Scientist: The target is a DUF6950 domain-containing protein from Limimaricola cinnabarinus, possibly just one domain of it, and the binder is an antibody Fv.

Target sequence: MAGRLQRGTHDCLTAACATSLALWGRDPLAGGPPRYRTFTAAQRIIRAAGGILAWSRQTFEGAGMRLTDTPGPGDLALIETSRAKGGATYALCIGTGEYAAKATDGLAIVQGEIIGAWAWE

Starting design: VH: EVKLVESGGGLVAPGGSLKLSCAASGFTFISLGDSWVRQTPEKRLEWVAYINKDGSEKYYPDTVKGRFTISRDNAKNTLYLQMSSLKSEDTAIYYCIRRVNGKHYWGQGTTLTVSS VL: DVLMTQTPLSLPVSLGDQASISCRSSQTIAGDYFVYYLEWYLQKPGQSPKLLIYRALLRFSGVPDRFSGSGSGTDFTLKISRVEAEDLGVYYCFQYFKNPHTFGGGTKLEIK

In silico complex, binder last:
Amino acid sequence: MAGRLQRGTHDCLTAACATSLALWGRDPLAGGPPRYRTFTAAQRIIRAAGGILAWSRQTFEGAGMRLTDTPGPGDLALIETSRAKGGATYALCIGTGEYAAKATDGLAIVQGEIIGAWAWE
Amino acid sequence: EVKLVESGGGLVAPGGSLKLSCAASGFTFISLGDSWVRQTPEKRLEWVAYINKDGSEKYYPDTVKGRFTISRDNAKNTLYLQMSSLKSEDTAIYYCIRRVNGKHYWGQGTTLTVSS
Amino acid sequence: DVLMTQTPLSLPVSLGDQASISCRSSQTIAGDYFVYYLEWYLQKPGQSPKLLIYRALLRFSGVPDRFSGSGSGTDFTLKISRVEAEDLGVYYCFQYFKNPHTFGGGTKLEIK
Repeated sequence: MAGRLQRGTHDCLTAACATSLALWGRDPLAGGPPRYRTFTAAQRIIRAAGGILAWSRQTFEGAGMRLTDTPGPGDLALIETSRAKGGATYALCIGTGEYAAKATDGLAIVQGEIIGAWAWE
Repeated sequence: EVKLVESGGGLVAPGGSLKLSCAASGFTFISLGDSWVRQTPEKRLEWVAYINKDGSEKYYPDTVKGRFTISRDNAKNTLYLQMSSLKSEDTAIYYCIRRVNGKHYWGQGTTLTVSS
Repeated sequence: DVLMTQTPLSLPVSLGDQASISCRSSQTIAGDYFVYYLEWYLQKPGQSPKLLIYRALLRFSGVPDRFSGSGSGTDFTLKISRVEAEDLGVYYCFQYFKNPHTFGGGTKLEIK
């Protein structure tokens, strides 16, 4: 392969959206999952949209979700994981300030600042 | 409602010391990072201190490094700025800023004047 | 240090005009996912700076939808679609990606 997908973010996106679909009956990826095979291709898609937050807004709000700054349980979130690297992950809110994301062996509790969050109502 | 109230400003002679406090209320979440920002008489805004959630990381610009110390007391929900070796250039309005749930909240400011 | 350059320094307008304020960073203020660590503030006379836009793009709670933020890379823009009297004051951009965190020099939005 010409490059490597950043596994954590892609896995977290698809897992969080699948869980949202299972919980709410509505798919945040209504336009289909993003199509890329390399880290460079993923960066190109994200950059062309204006960054991961802009891409997420276009995607989730386009599917009918509402941007919120007070996510509740079951709401979709994009969480900062490292300020120094600009790292981020998709997760689901499970309680006040608590988020769950896909990890290698299941789910991990993620702590970090909200970059963006979305609810179906 | 998030509310931040600074206190401890005043008039100090050059070389003096002063400690600012910032009391916070209306938070339902722990602040993930706090800062002090000052505004000079020329209206320039300058970040002067940062502290993360548990106090394990602190950062200062070179203009105040070694003279200013930021600290926080999570039990009292209070942020502090200890200032020493004060110079006339430190004259400014000092704002506390707390980052809660991805957003920066600002207090009303407290004024420090360093003059002989 | 990341230098934040705002243009223009002063922006005279008539009420109802569109206004556009530019902010450029001397270095990238984003990581691999292009999360932009940029905020816009408005300071009215006698008040503390108030957050308008965070993450370059998102309106803070209570900010009217006539305000919008855009940009990528090192170039960022704040737009006001129809200026109202309450919008007058000094606008600042702010980066918090790299230490020290730095502000732009300000743009004064004022009546012609």

Where does it sit?

Colleague: The light chain covers helical residues around I52 and L53 and reaches E80 and R83, while the heavy chain meets the loops bearing D69 and E113. H: and L: mark the antibody chains, each numbered sequentially; target residues have no prefix. Every structure and binding effect here is a computer prediction, not a measurement. Each variant is compared with the reference, the best design so far.

Scientist: L:L58 rests against L53, R57 and L67, and L:S61 grazes D69. Should I prioritize L:L58→W + L:S61→Y?

Colleague: No, predicted binding falls. The variant has no reliable pose, so crowding by the two larger rings is only a guess.

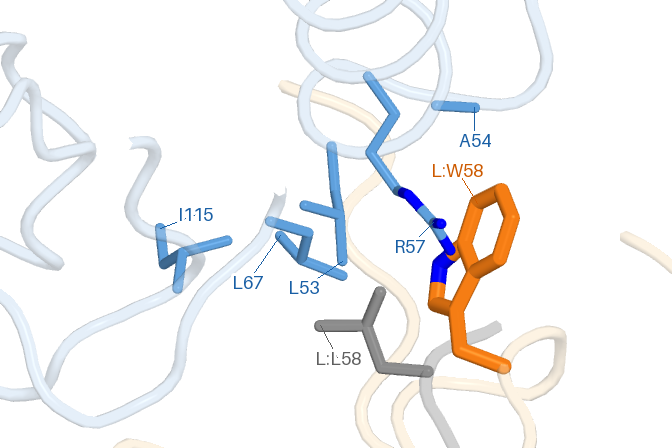
L:L58→W near L53, R57 and L67, with the old side chain gray, the new one orange and target residues blue. These views use one predicted model apiece and draw its polar contacts as dashes; the text goes by what most predictions agree on, which may be fewer bonds.

Scientist: H:G102 skims E113 and I114, while L:F34 lies against Q43 and R47. With H:G102→E + L:F34→H, would binding suffer?

Colleague: Yes, it is predicted to suffer, and the pose is uncertain. Glutamate might repel E113, or histidine might offer too little nonpolar surface.

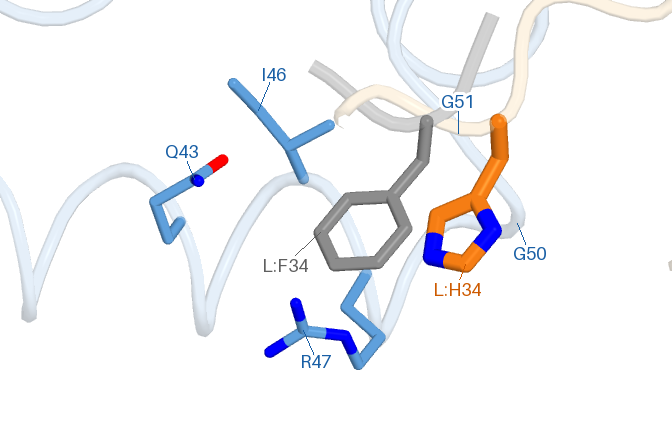
L:F34→H beside Q43, I46 and R47.

Scientist: L:R55 touches L53 and I115 and forms a salt bridge with E113. Your call on L:R55→Y: keep or cut?

Colleague: Keep; predicted binding improves greatly, and this becomes the reference. Tyrosine retains L53 and I115 without the salt bridge, and hydrogen bonds appear from H:G102 to E113 and L:H101 to R83. An uncharged ring probably suits those two hydrophobic residues better.

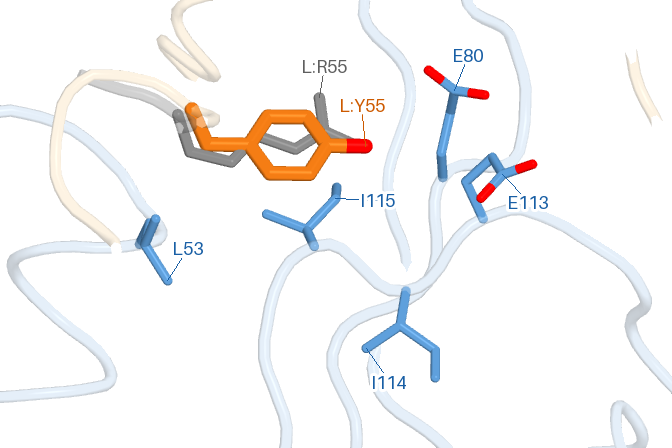
L:R55→Y among L53, E113 and I115.

Scientist: H:F29 touches T96, and L:L57 touches L53 and A54. Is H:F29→L + L:L57→I likely to reinforce the interaction?

Colleague: Yes, the prediction is stronger, so both swaps enter the reference. Leucine reaches G97 as well as T96, and isoleucine keeps the same partners. Better shape fit is plausible, but neither swap can take the credit alone.

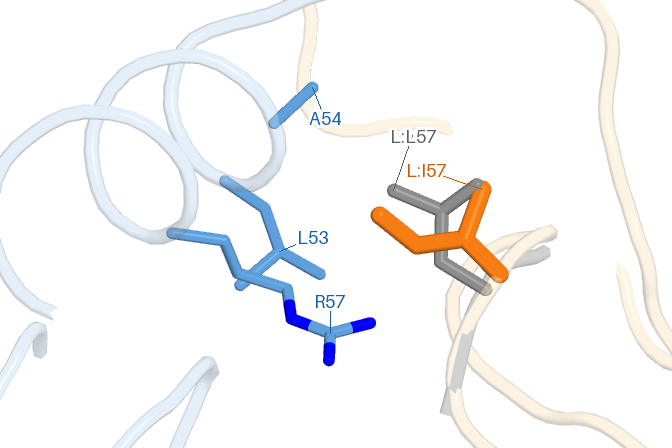
L:L57→I next to L53, A54 and R57.

Scientist: In this reference, L:Y55 contacts L53, I114 and I115 and hydrogen-bonds to the I114 backbone. Is the reversal L:Y55→R favourable?

Colleague: No, it is predicted to be strongly unfavourable. The E113 salt bridge returns, but the I114 contacts go. Both directions now suggest that the ring's fit is worth more here than a charge pair, which must pay for shedding water.

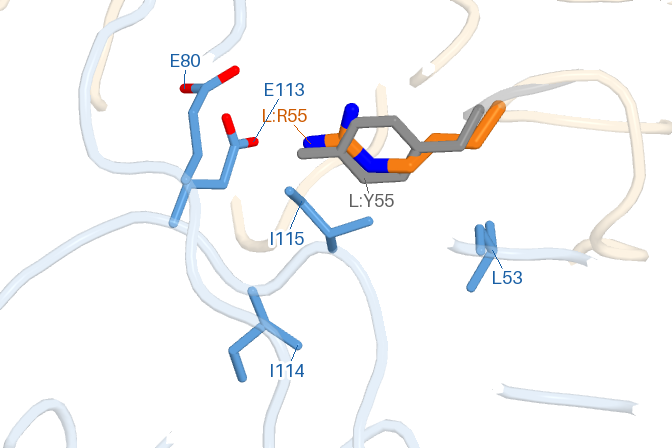
L:Y55→R with L53, E113, I114 and I115.

Scientist: L:Y37 hydrogen-bonds to E80 and lies against it and R83. I need something at least as good as the reference. Does L:Y37→W clear that bar?

Colleague: No, its predicted binding falls far short. Tryptophan still bonds to E80 and adds G86, but L:D32 loses F39 and L:Y55 loses its I114 bond. The bulkier ring may shift its neighbours.

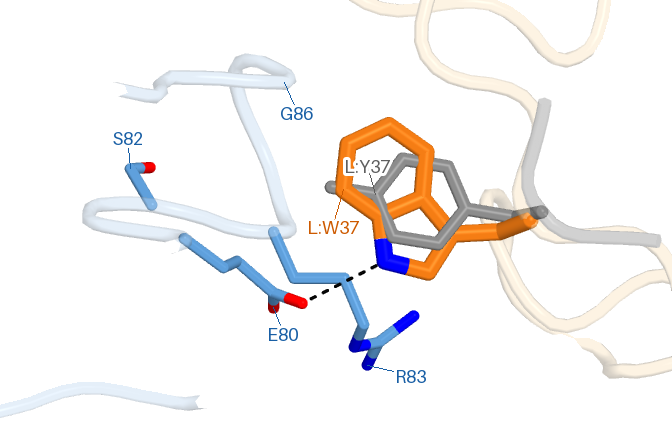
L:Y37→W near E80, R83 and G86.

Scientist: L:Y33 nestles among L5, Q6, T9, I52 and G87, with hydrogen bonds that include T9 and a backbone pairing with I52. L:L58 touches L53 and R57. Is L:Y33→P + L:L58→Y a priority?

Colleague: No, predicted binding drops sharply, with no dependable pose. Proline lacks the ring, hydroxyl and backbone NH of tyrosine, so it could dismantle that network, though the other swap may contribute.

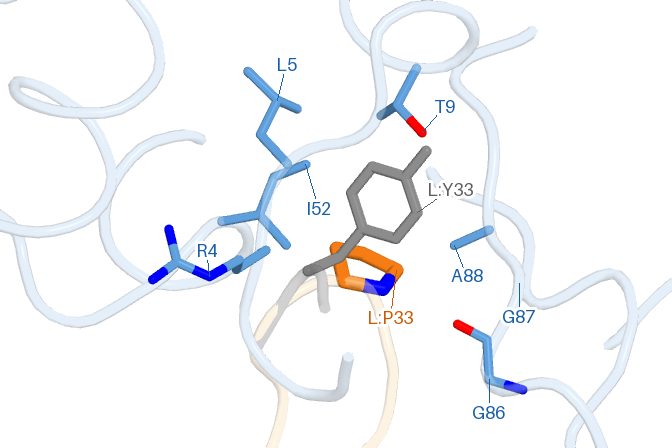
L:Y33→P amid L5, T9, I52 and G87.

Scientist: H:R99 forms a salt bridge with E80, touches E113 and sits near the like-charged R83. L:I57 contacts L53 and A54. Would H:R99→H + L:I57→L hurt binding?

Colleague: Yes, badly, in the prediction. Histidine hydrogen-bonds to R83 and E113 but gives up the E80 bridge, while leucine keeps the same partners. The lost charge may matter, but this also undoes half of an earlier successful pair.

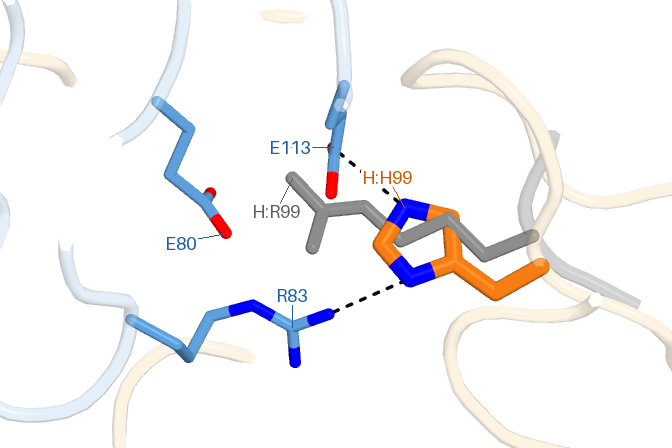
H:R99→H among E80, R83 and E113.

Scientist: H:K53 hydrogen-bonds to Q111, and L:Y37 engages E80 and R83. Keep or cut H:K53→V + L:Y37→R?

Colleague: Cut; modelled binding worsens. Valine makes no lasting contact, and arginine forms a salt bridge with E80 but leaves R83. Tyrosine may serve that oppositely charged pair better, although losing Q111 could also explain it.

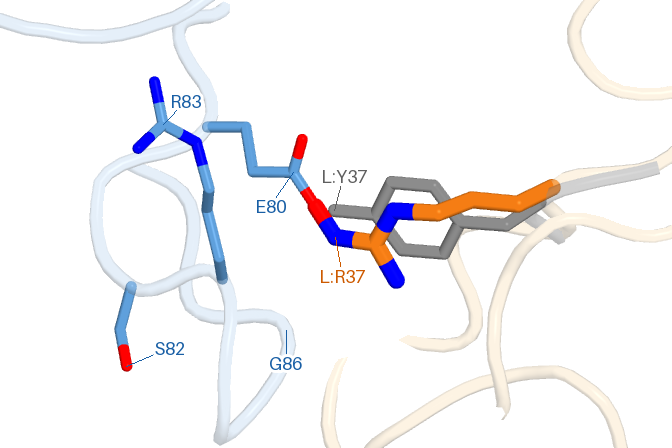
L:Y37→R beside E80 and R83.

Scientist: H:N101 touches I114 and bonds through its backbone to E113; L:L58 lies on L53 and R57. Would H:N101→M + L:L58→Y reinforce the interaction?

Colleague: No, it is predicted to be severely undermined. No trustworthy pose emerges to show which swap is responsible.

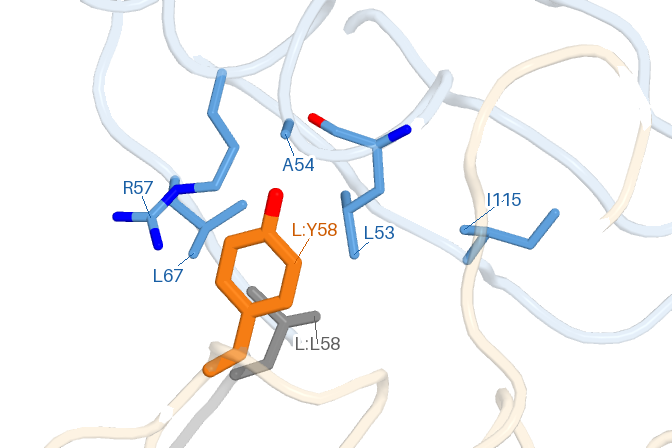
L:L58→Y, overlaid on the earlier design's pose, near L53, R57 and L67.

Scientist: L:G31 only brushes K85 and G86. Is L:G31→W a favourable change?

Colleague: No, the computed effect is very unfavourable. Tryptophan reaches A2, G3 and A84 through G86 and bonds to the R83 backbone, yet L:D32 loses F39 and L:Y33 loses G87. The loop probably needs glycine's small size or flexibility to seat those residues.

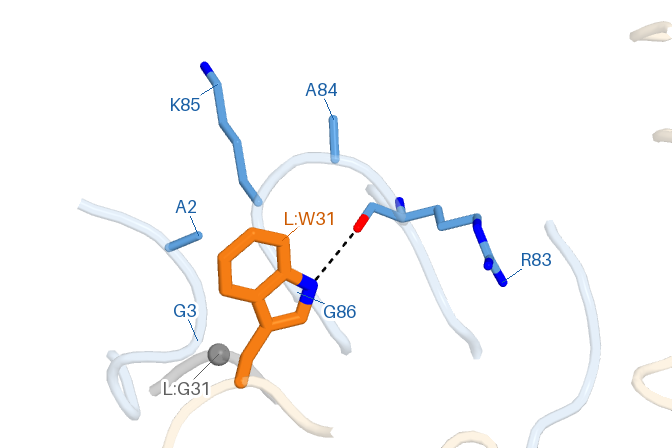
L:G31→W with A2, G3 and R83 through G86.

Scientist: L:F34 covers Q43, I46 and R47, while L:Y36 grazes G50 and G51. Does L:F34→G + L:Y36→F at least match the reference?

Colleague: No, it is predicted to fall well below it. Both new residues make only glancing contacts, and some heavy-chain contacts rearrange. Removing the ring that covers the helix is the likelier cost.

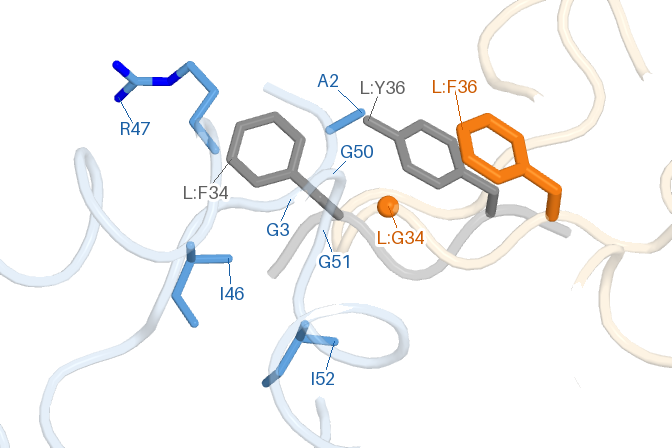
L:F34→G + L:Y36→F near I46, R47, G50 and G51.

Scientist: L:F97 touches R83, A84 and K85. Should I prioritize L:F34→G + L:F97→Y, again changing the residue over Q43, I46 and R47?

Colleague: No, expected binding falls. Glycine just skims G50 and G51, and tyrosine retains only R83. All three variants replacing L:F34 fare worse, suggesting its ring matters, though none isolates it.

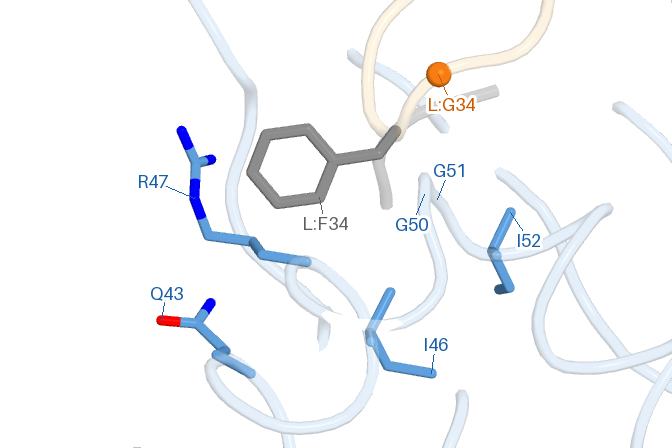
L:F34→G beside Q43, I46, R47, G50 and G51.

Scientist: H:L32 rests on G112 and E113, and H:H104 has no persistent target contact. Would binding suffer with H:L32→H + H:H104→S?

Colleague: No, it is predicted to improve, making this the reference. Histidine keeps both partners, and serine stays clear of the target. H:N101 gains a bond to the I114 backbone and L:Y33 reaches F39, while H:R99 loses E80 and E113. A polar ring may suit the acidic E113, but serine could be helping indirectly.

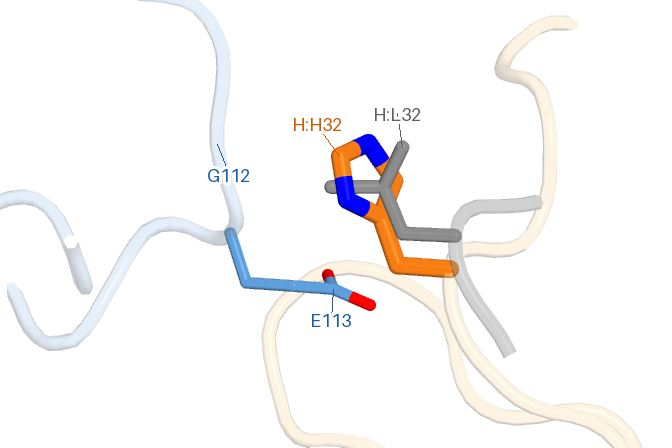
H:L32→H against G112 and E113.

Scientist: L:Y55 now touches L53 and I115, and L:L58 touches L53 and R57. What is your call on L:Y55→W + L:L58→Y?

Colleague: Cut; predicted binding is much worse, and the pose is unresolved. Two enlarged side chains may crowd L53. Every variant with an aromatic replacing L:L58 lacks a reliable pose, but each carries a second swap.

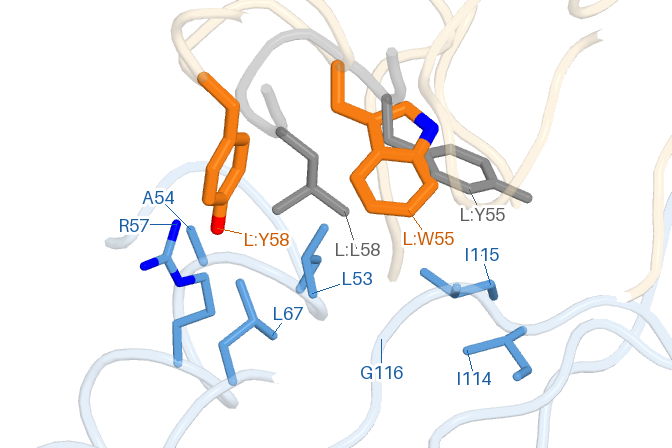
L:Y55→W + L:L58→Y around L53, R57 and I115.

Scientist: H:V100 grazes E113, and L:F97 now only skims R83 through G86. Is H:V100→I + L:F97→E likely to strengthen things?

Colleague: No, the modelled interaction weakens. Isoleucine remains marginal, and glutamate gains a salt bridge and a backbone hydrogen bond with R83. However, L:D32 loses F39 and Q43, and L:Y33 loses its packing against T9, so the new pairing may pull the light chain out of place.

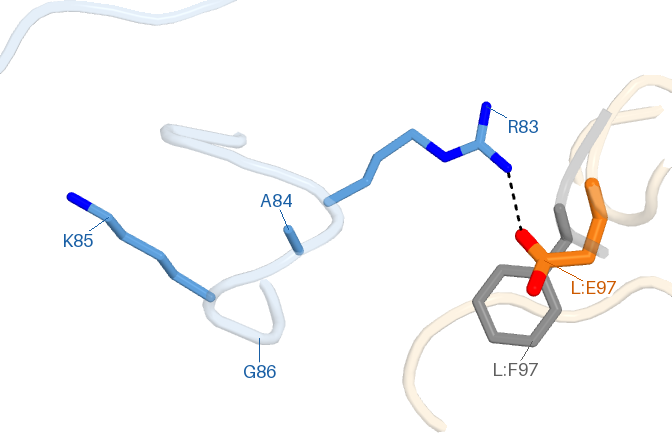
L:F97→E near R83, A84, K85 and G86.

Scientist: H:H32 contacts G112 and E113, with H:V100 at the edge of E113. Is H:H32→Y + H:V100→I favourable?

Colleague: It is predicted to be about neutral, so the reference stays. Tyrosine keeps both contacts and adds a bond to the G112 backbone, while isoleucine changes little. Either polar ring seems acceptable, and the isoleucine's apparent harmlessness points to glutamate as the previous variant's problem.

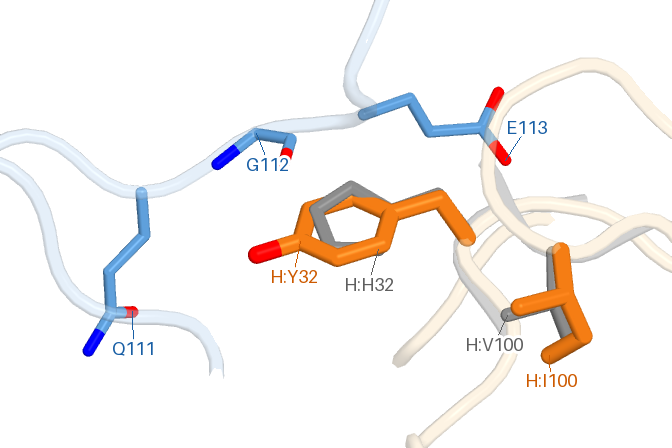
H:H32→Y + H:V100→I near Q111, G112 and E113.

Scientist: Which design is best overall?

Colleague: The one carrying H:F29→L + H:L32→H + H:H104→S + L:R55→Y + L:L57→I. Its predicted binding is far better than at the start, and its interface is modelled with confidence.

Final design: VH: EVKLVESGGGLVAPGGSLKLSCAASGFTLISHGDSWVRQTPEKRLEWVAYINKDGSEKYYPDTVKGRFTISRDNAKNTLYLQMSSLKSEDTAIYYCIRRVNGKSYWGQGTTLTVSS VL: DVLMTQTPLSLPVSLGDQASISCRSSQTIAGDYFVYYLEWYLQKPGQSPKLLIYYAILRFSGVPDRFSGSGSGTDFTLKISRVEAEDLGVYYCFQYFKNPHTFGGGTKLEIK

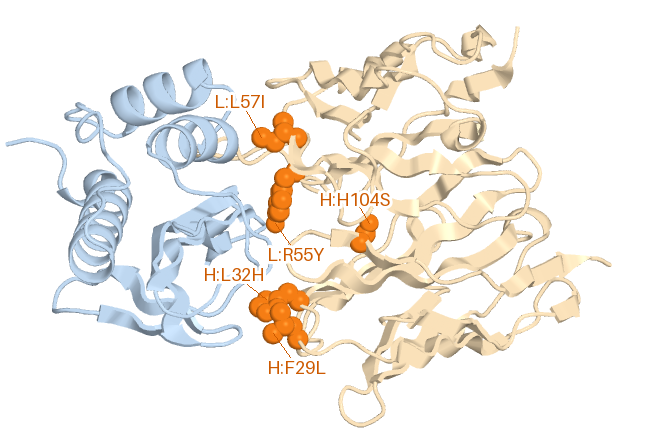
The final complex, with the target pale blue, the binder pale orange and side chains that differ from the start as orange spheres.

Scientist: So what does this target want from a binder?

Colleague: The predictions favour uncharged side chains around L53. The clearest case is tyrosine at L:55, spanning L53 and I115, accompanied by aliphatic L:I57, L:L58 and L:V35. They also favour preserving the first light-chain loop: a small L:G31, L:D32 against F39 and Q43, L:Y33 bonded to T9 and I52, L:F34 over the helix, and L:Y37 across E80 and R83. On the heavy chain, the favoured design has a polar ring at H:32 beside E113, H:N101 hydrogen-bonding to E113 and I114, and H:K103 pairing with D69.

They argue against tryptophan at L:31 or L:37, arginine at L:55 and, less certainly, aromatics at L:58 or removing the rings at L:33 and L:34. Above all, they discourage adding a contact or salt bridge at the expense of the surrounding fit.